# Reading a nanobody interface on a BrnT family toxin

An arginine projects from a strand of the target, a BrnT family toxin from Azospirillum, placing a positive charge beside a patch of nonpolar side chains and a glycine-containing loop. The binder is a nanobody modeled against this surface. Every complex here is a computed model, and every outcome is a prediction drawn from it rather than a measurement.

Target sequence: MTHRWDPVKAALNLANHGVPFELAEVLFTGPVQEVTDIRRDYGEVRIQAYGRINGRLFQCVYTWRDDGRTRWIISFRKANKREERRYG

Starting nanobody: EVQLVESGGGLVQPGGSLTLSCAASGFTGIFDYMAWYRQAPGKKRELVAGIFDDGFIFYMDSVKGRFTISRDNAKNSVYLQMNSLRAEDTAVYYCAATRTGRDGYVYWGQGTLVTVSS

Structure prediction before any mutation:
């Protein structure tokens, strides 16, 4: 299982949210709850993964690439209060 | 102007210890996120550890249990205590600091060299 991403998107995500995409390697070593994003379809299925790293809940959005061997990371941030209530 | 200056690099033997420091100047707030990255010769820069303003800490697996990140918000500084050093830890270590939000920005230091060699 490989995690990959657009470097420009990763830099923007870091500036906006303070979360490096590399943290996906840590997130997916533990339990995650996944929700398929059915609100939009731009030719790919997007998955919202919720998981804890050291007790803090995060949301990572990705899509599958390379026949399910690669998670392509789209966004990564701390979960908000609503998400903490639902997935925490 | 915001500047990050790393210090504390040097030559150390395998199994040794070293403390890196990074001090920010030209900024009067608290950074939301500070981190250490490293770049070994011929490799891409990689994340080592990160620390948020509320004290949340994470480590990449390659350094977990050997390195400790900490910060001093009053001094706008971040530190990396490196123990049980190995040859593969040889790299230029970079400090990064982030102000998040709509106009978020990531500041980078110039780097400090750590060489782990007999």
């Amino acid at each position: 299982m490989t995690h990959r991403w657009d470097p420009v998107k990763a830099a923007l995500n870091l500036a906006n949210h303070g979360v490096p995409f590399e943290l996906a390697e840590v997130l997916f070593t533990g339990p995650v709850q996944e929700v398929t994003d059915i609100r939009r379809d731009y030719g790919e299925v997007r998955i919202q993964a919720y998981g804890r790293i050291n007790g803090r809940l995060f949301q990572c959005v990705y899509t599958w690439r390379d026949d399910g061997r690669t998670r392509w990371i789209i966004s990564f941030r701390k979960a908000n209060k609503r998400e903490e209530r639902r997935y925490g | 102007e915001v500047q990050l200056v790393e210090s504390g690099g040097g030559l150390v033997q395998p199994g040794g210890s070293l403390t890196l420091s990074c001090a920010a100047s030209g900024f009067t707030g608290i950074f939301d996120y500070m981190a250490w990255y490293r770049q070994a010769p011929g490799k891409k820069r990689e994340l080592v550890a990160g620390i948020f303003d509320d004290g949340f800490i994470f480590y990449m697996d390659s350094v977990k249990g050997r390195f400790t990140i900490s910060r001093d918000n009053a001094k706008n500084s971040v530190y990396l205590q490196m123990n049980s050093l190995r040859a593969e830890d040889t790299a230029v270590y970079y400090c990064a600091a982030t102000r998040t939000g709509r106009d978020g920005y990531v500041y980078w230091g110039q780097g400090t060299l750590v060489t782990v060699s007999s």

Numbering is sequential along each chain and follows no antibody scheme. Each step makes one or more substitutions in the template, the best design so far, and is compared with it.

## 1. F52W

What does F52W do in the binder's CDR2? It is predicted to stabilize the complex greatly. Phenylalanine rests against target G18, while tryptophan keeps that contact, hydrogen bonds to the G18 backbone and reaches target V19, R56 and K78. The indole probably suits this loop by combining a broad ring with an NH donor. This variant becomes the template.

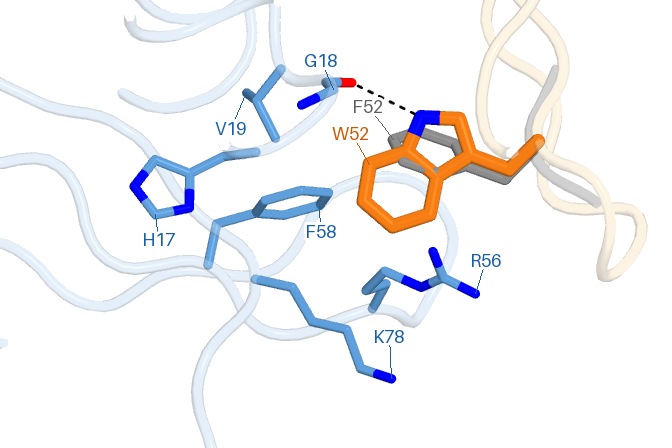
F52W is shown with the old side chain gray, the new one orange, and target H17, G18, V19, R56, F58 and K78 blue. Dashes in these pictures mark polar contacts in a single prediction; the text follows the consensus of the predictions, so the two can differ.

## 2. T100W

How does T100W fare in CDR3? Predicted affinity is much lower, so threonine stays. Contact spreads from target H17 to N16 and G18 as well, but binder G101 loses its backbone hydrogen bond with N16. The bulky ring may push CDR3 out of position.

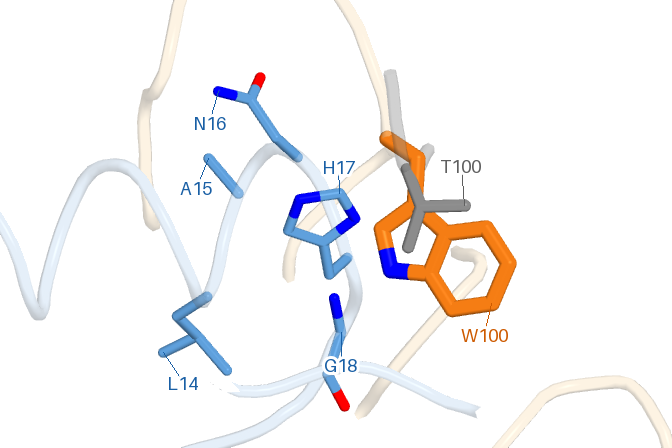
T100W appears beside target residues L14 through G18.

## 3. Y105F

What follows from Y105F in CDR3? The substitution is predicted to be neutral and is not kept. Either ring only grazes target A15, suggesting that the hydroxyl contributes little.

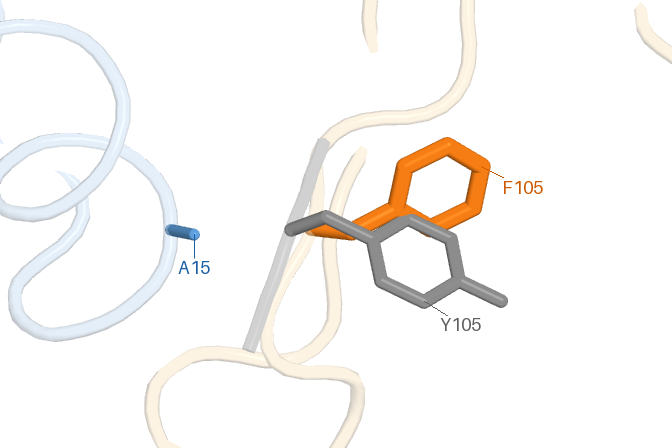
Y105F is shown near target A15.

## 4. G104I

How does CDR3 respond to G104I? The variant is predicted to bind more weakly, and glycine remains. Glycine lightly touches target L12 and A15, and isoleucine brushes only A15. These contacts explain little, though a branched residue may restrict a backbone shape that glycine allows.

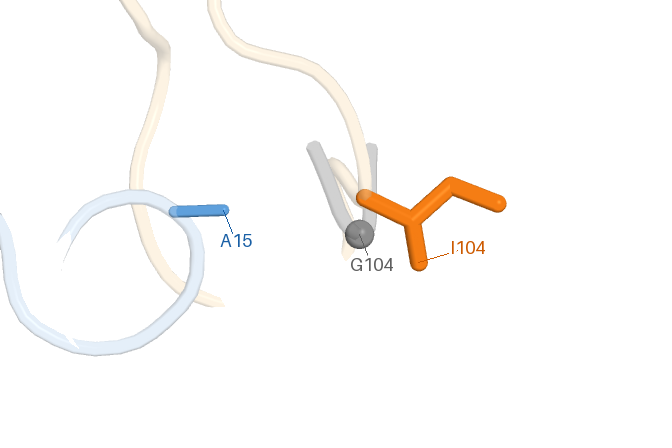
G104I is drawn with target A15.

## 5. I57H

What is the effect of I57H in CDR2? Predicted affinity is essentially unchanged, and the template stands. Both residues hydrogen bond to target N54 through their own backbone, which probably makes the side chain secondary.

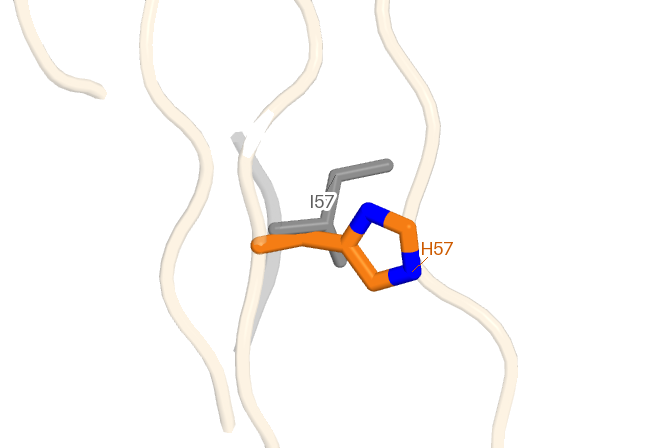
I57H is shown with no target residue close enough to draw.

## 6. F56L+I57T

What happens when CDR2 takes F56L+I57T? The pair is predicted to be beneficial and joins the template. Phenylalanine lies against target I53, N54, R56 and F58, whereas the smaller leucine retains N54 and R56. Threonine preserves the backbone hydrogen bond to N54. Binder W52 trades packing against target G18 for L23, so the loop may settle differently. Neither substitution is tested alone, so the credit belongs to the pair.

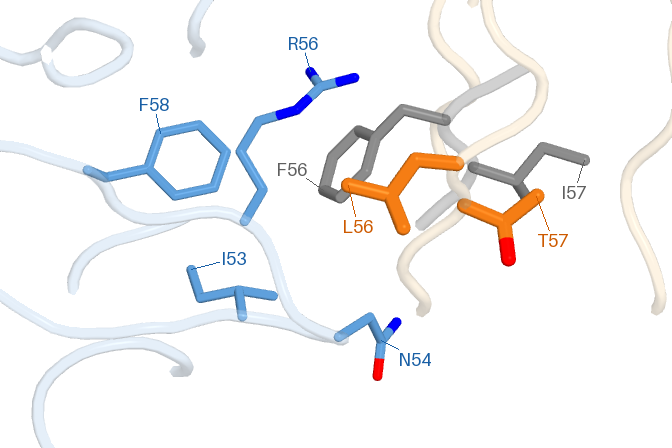
F56L+I57T appears with target I53, N54, R56 and F58.

## 7. Y59W

Does Y59W, at the end of CDR2, alter the picture? It is predicted to be neutral, and tyrosine stays. Tyrosine skims target V26, and tryptophan adds only a light touch on N54. Binder W52 shifts from target R56 to K78 with no evident net effect.

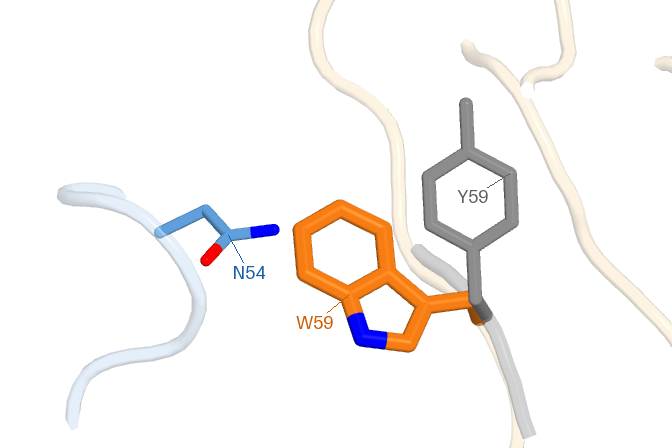
Y59W is shown beside target N54.

## 8. Y33L

What does Y33L do in CDR1? The variant is predicted to bind more tightly and becomes the template. Tyrosine covers target L14, G18 and P20, while leucine meets only P20. Binder M60, in the framework, gains contact with target V26, but binder W52 leaves target R56 and binder G101 loses its backbone hydrogen bond with target N16. The contacts do not readily explain the gain; a smaller nonpolar residue may let the surfaces sit together more comfortably.

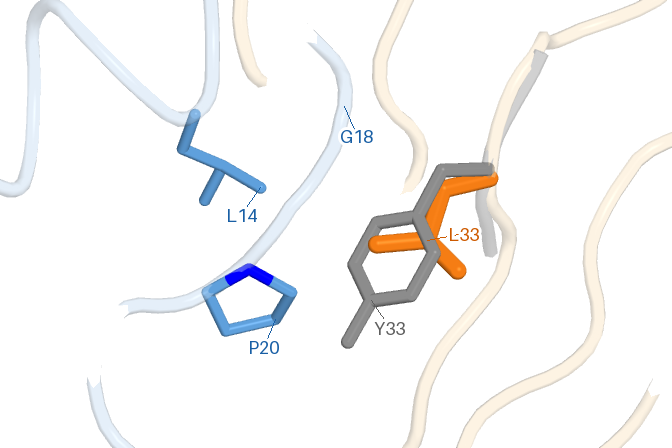
Y33L is drawn with target L14, G18 and P20.

## 9. T98Y

How does T98Y fare in CDR3? It is predicted to destabilize the complex severely and is dropped. Threonine lies just within reach of target L14, A15 and G18, while tyrosine presses on L14. Binder V106 loses L14 and A15, binder T100 moves from target H17 to A15, and binder G101 forms a backbone hydrogen bond with A15. The ring appears to displace its neighbors along the helix.

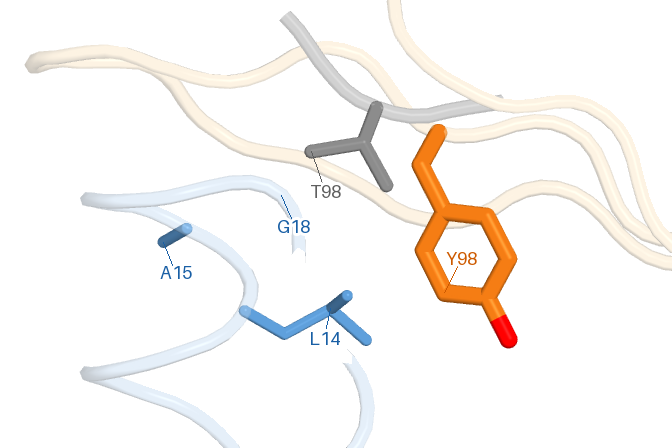
T98Y appears beside target L14, A15 and G18.

## 10. T98S

What about T98S at the same position? Predicted affinity holds steady, and threonine is retained. Serine replaces threonine's glancing contacts with a hydrogen bond to the target L14 backbone. Binder D32 gains a salt bridge with target K78, and binder L33 and W52 reach target G18 and R56, respectively. A small residue seems to fit, although the added contacts bring no clear advantage.

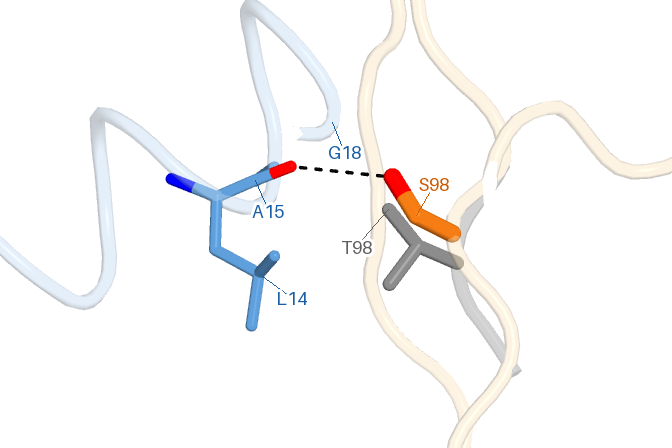
T98S is shown with target L14, A15 and G18.

## 11. V106A

What comes of V106A in CDR3? The substitution is predicted to be neutral and is not adopted. Valine sits against target L14 and A15, while alanine scarcely reaches L14. That packing therefore seems dispensable.

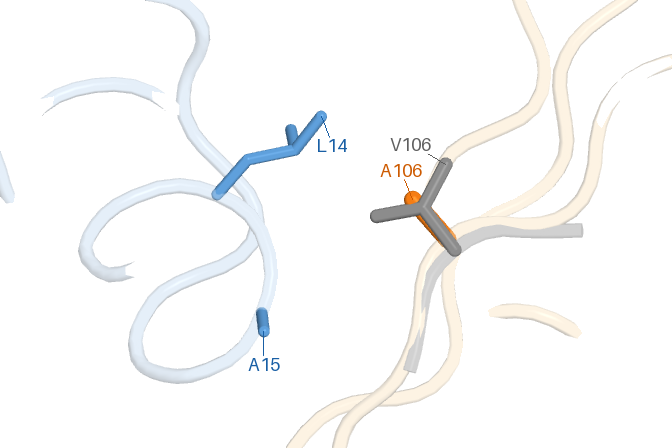
V106A is drawn near target L14 and A15.

## 12. L56Y

How does L56Y perform in CDR2? The variant is predicted to bind about as tightly as the template, which keeps leucine. Tyrosine retains packing with target R56 but gives it up with N54, while binder T57 gains a hydrogen bond to N54. These changes may offset each other.

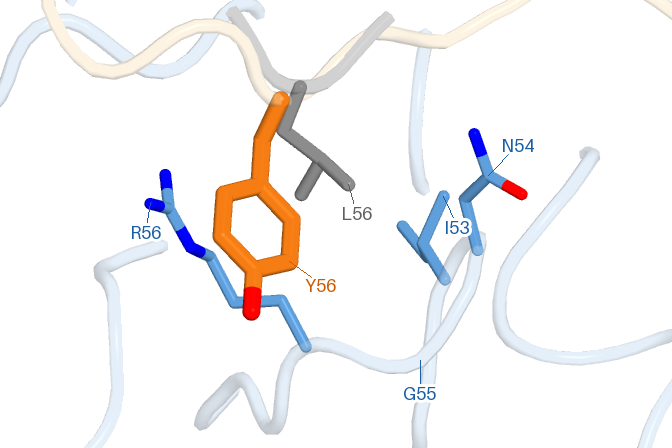
L56Y appears with target I53, N54, G55 and R56.

## 13. Y105R

What does a positive charge from Y105R do in CDR3? It is predicted to be neutral, leaving the template as it is. Like tyrosine, arginine only brushes target A15, suggesting a peripheral position. Elsewhere, binder D32 forms a salt bridge with target K78, and binder W52 and L33 meet target K78 and G18, respectively, without apparent benefit.

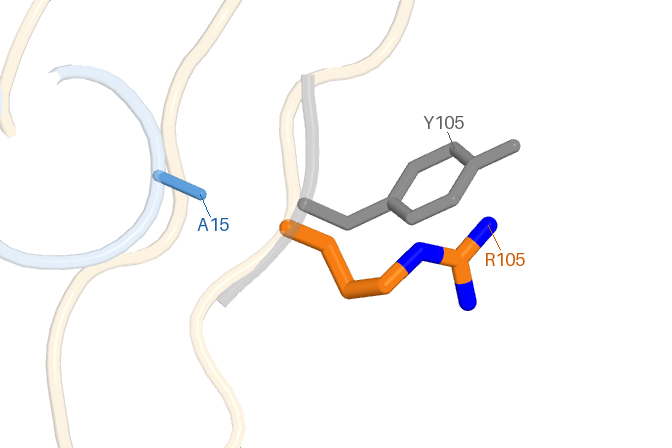
Y105R is shown beside target A15.

## 14. Y59W

How does Y59W behave now that the template carries L33? Predicted affinity again stays level, and tyrosine remains. A faint contact with target V26 gives way to packing against target N54, but the larger ring seems to add little.

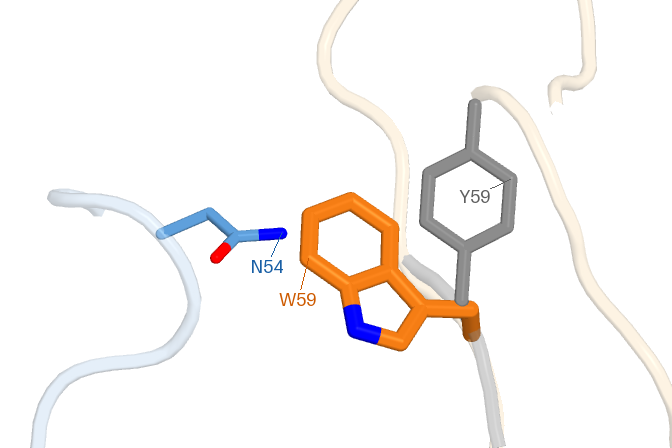
Y59W is drawn with target N54.

## 15. D54Y

What is the effect of D54Y in CDR2? It is predicted to be strongly deleterious, so aspartate stays. The salt bridge with target R56 disappears, tyrosine leans on target K78, and binder L56 reaches target F58. The new packing probably cannot replace a negative charge paired with the arginine.

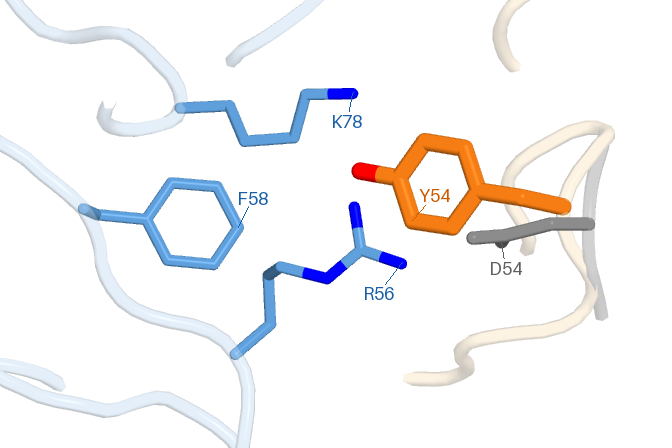
D54Y appears with target R56, F58 and K78.

## 16. T98Y+V106W

What happens with T98Y+V106W in CDR3? Predicted affinity is far lower, and neither is kept. Where threonine made light contact, tyrosine lies against target L14 and A15 and hydrogen bonds to their backbone. Tryptophan keeps only L14 of valine's partners.

Binder W52, L56 and T57 gain interactions with target K78, F58 and N54, respectively. However, binder T100 loses target N16 and H17, and binder F58 loses target P20. Since T98Y alone fares similarly, crowding by tyrosine is a plausible cause.

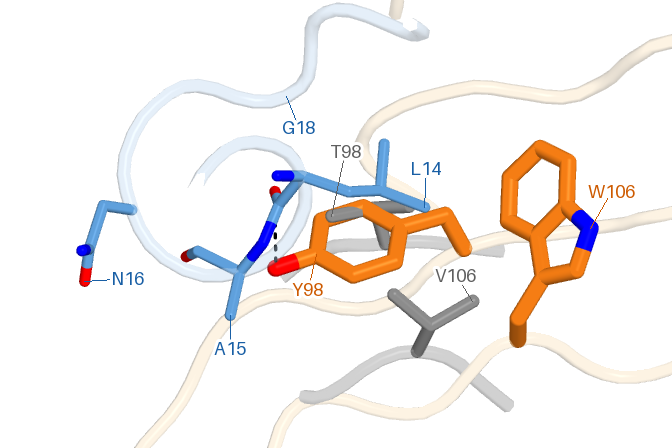
T98Y+V106W is shown with target L14, A15, N16 and G18.

## 17. T100V

How does CDR3 take T100V? The substitution is predicted to be neutral, and the template stands. Valine, similar in shape to threonine, keeps the contacts with target N16 and H17, though binder V106 loses target A15. Considered alongside T100W, this suggests that size matters more than the hydroxyl.

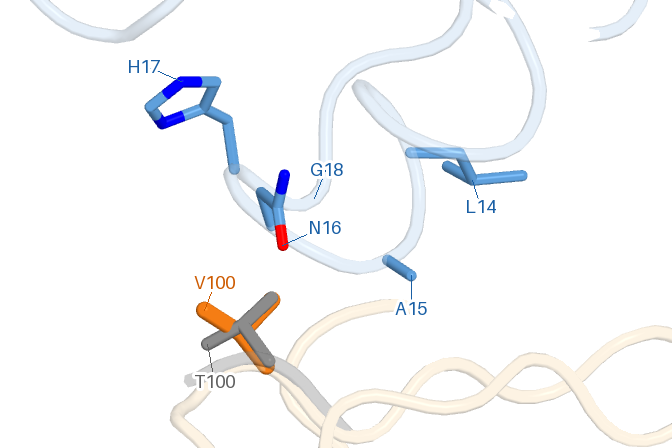
T100V is drawn beside target residues L14 through G18.

## 18. L33I+L56Y

What does L33I+L56Y do across CDR1 and CDR2? Predicted affinity is about the same, so the pair is not carried forward. Isoleucine meets target G18 instead of P20. Tyrosine keeps target N54 and R56, adds F58 and hydrogen bonds to the I53 backbone. Binder W52 exchanges target L23 for G18 and V19, while binder L47 picks up L23. The interface seems to rearrange without net gain.

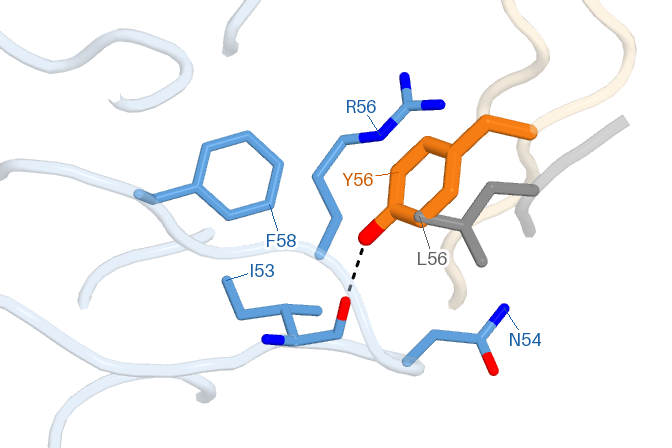
L56Y appears with target I53, N54, R56 and F58.

## The resulting design

The best design overall carries Y33L+F52W+F56L+I57T and is predicted to bind far more tightly than the start, with a confidently modeled interface.

Final nanobody: EVQLVESGGGLVQPGGSLTLSCAASGFTGIFDLMAWYRQAPGKKRELVAGIWDDGLTFYMDSVKGRFTISRDNAKNSVYLQMNSLRAEDTAVYYCAATRTGRDGYVYWGQGTLVTVSS

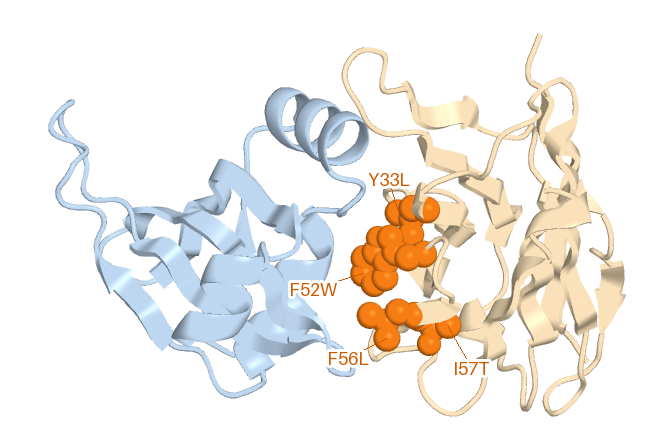
The whole final complex shows the target in pale blue and the binder in pale orange, with side chains that differ from the start as orange spheres.

## What this target wants

The predictions favor an interface built around CDR2, with tryptophan at binder position 52 donating a hydrogen bond to the target G18 backbone and aspartate at 54 pairing with target R56. Binder L56 and T57 are favored together, with tyrosine tolerated at 56, and leucine is preferred over tyrosine at 33. Binder L47, F58 and M60 supply nonpolar packing across target P20, E22, L23 and V26, although no step tests them.

In CDR3, the predictions favor compact residues facing target L14 through H17: threonine or serine at 98, threonine or valine at 100, and glycine at 104. Binder positions 57, 59, 105 and 106 tolerate the single substitutions tried. The models argue against large aromatics at 98 or 100, isoleucine at 104, and trading the charge at 54 for a ring, even where new contacts appear.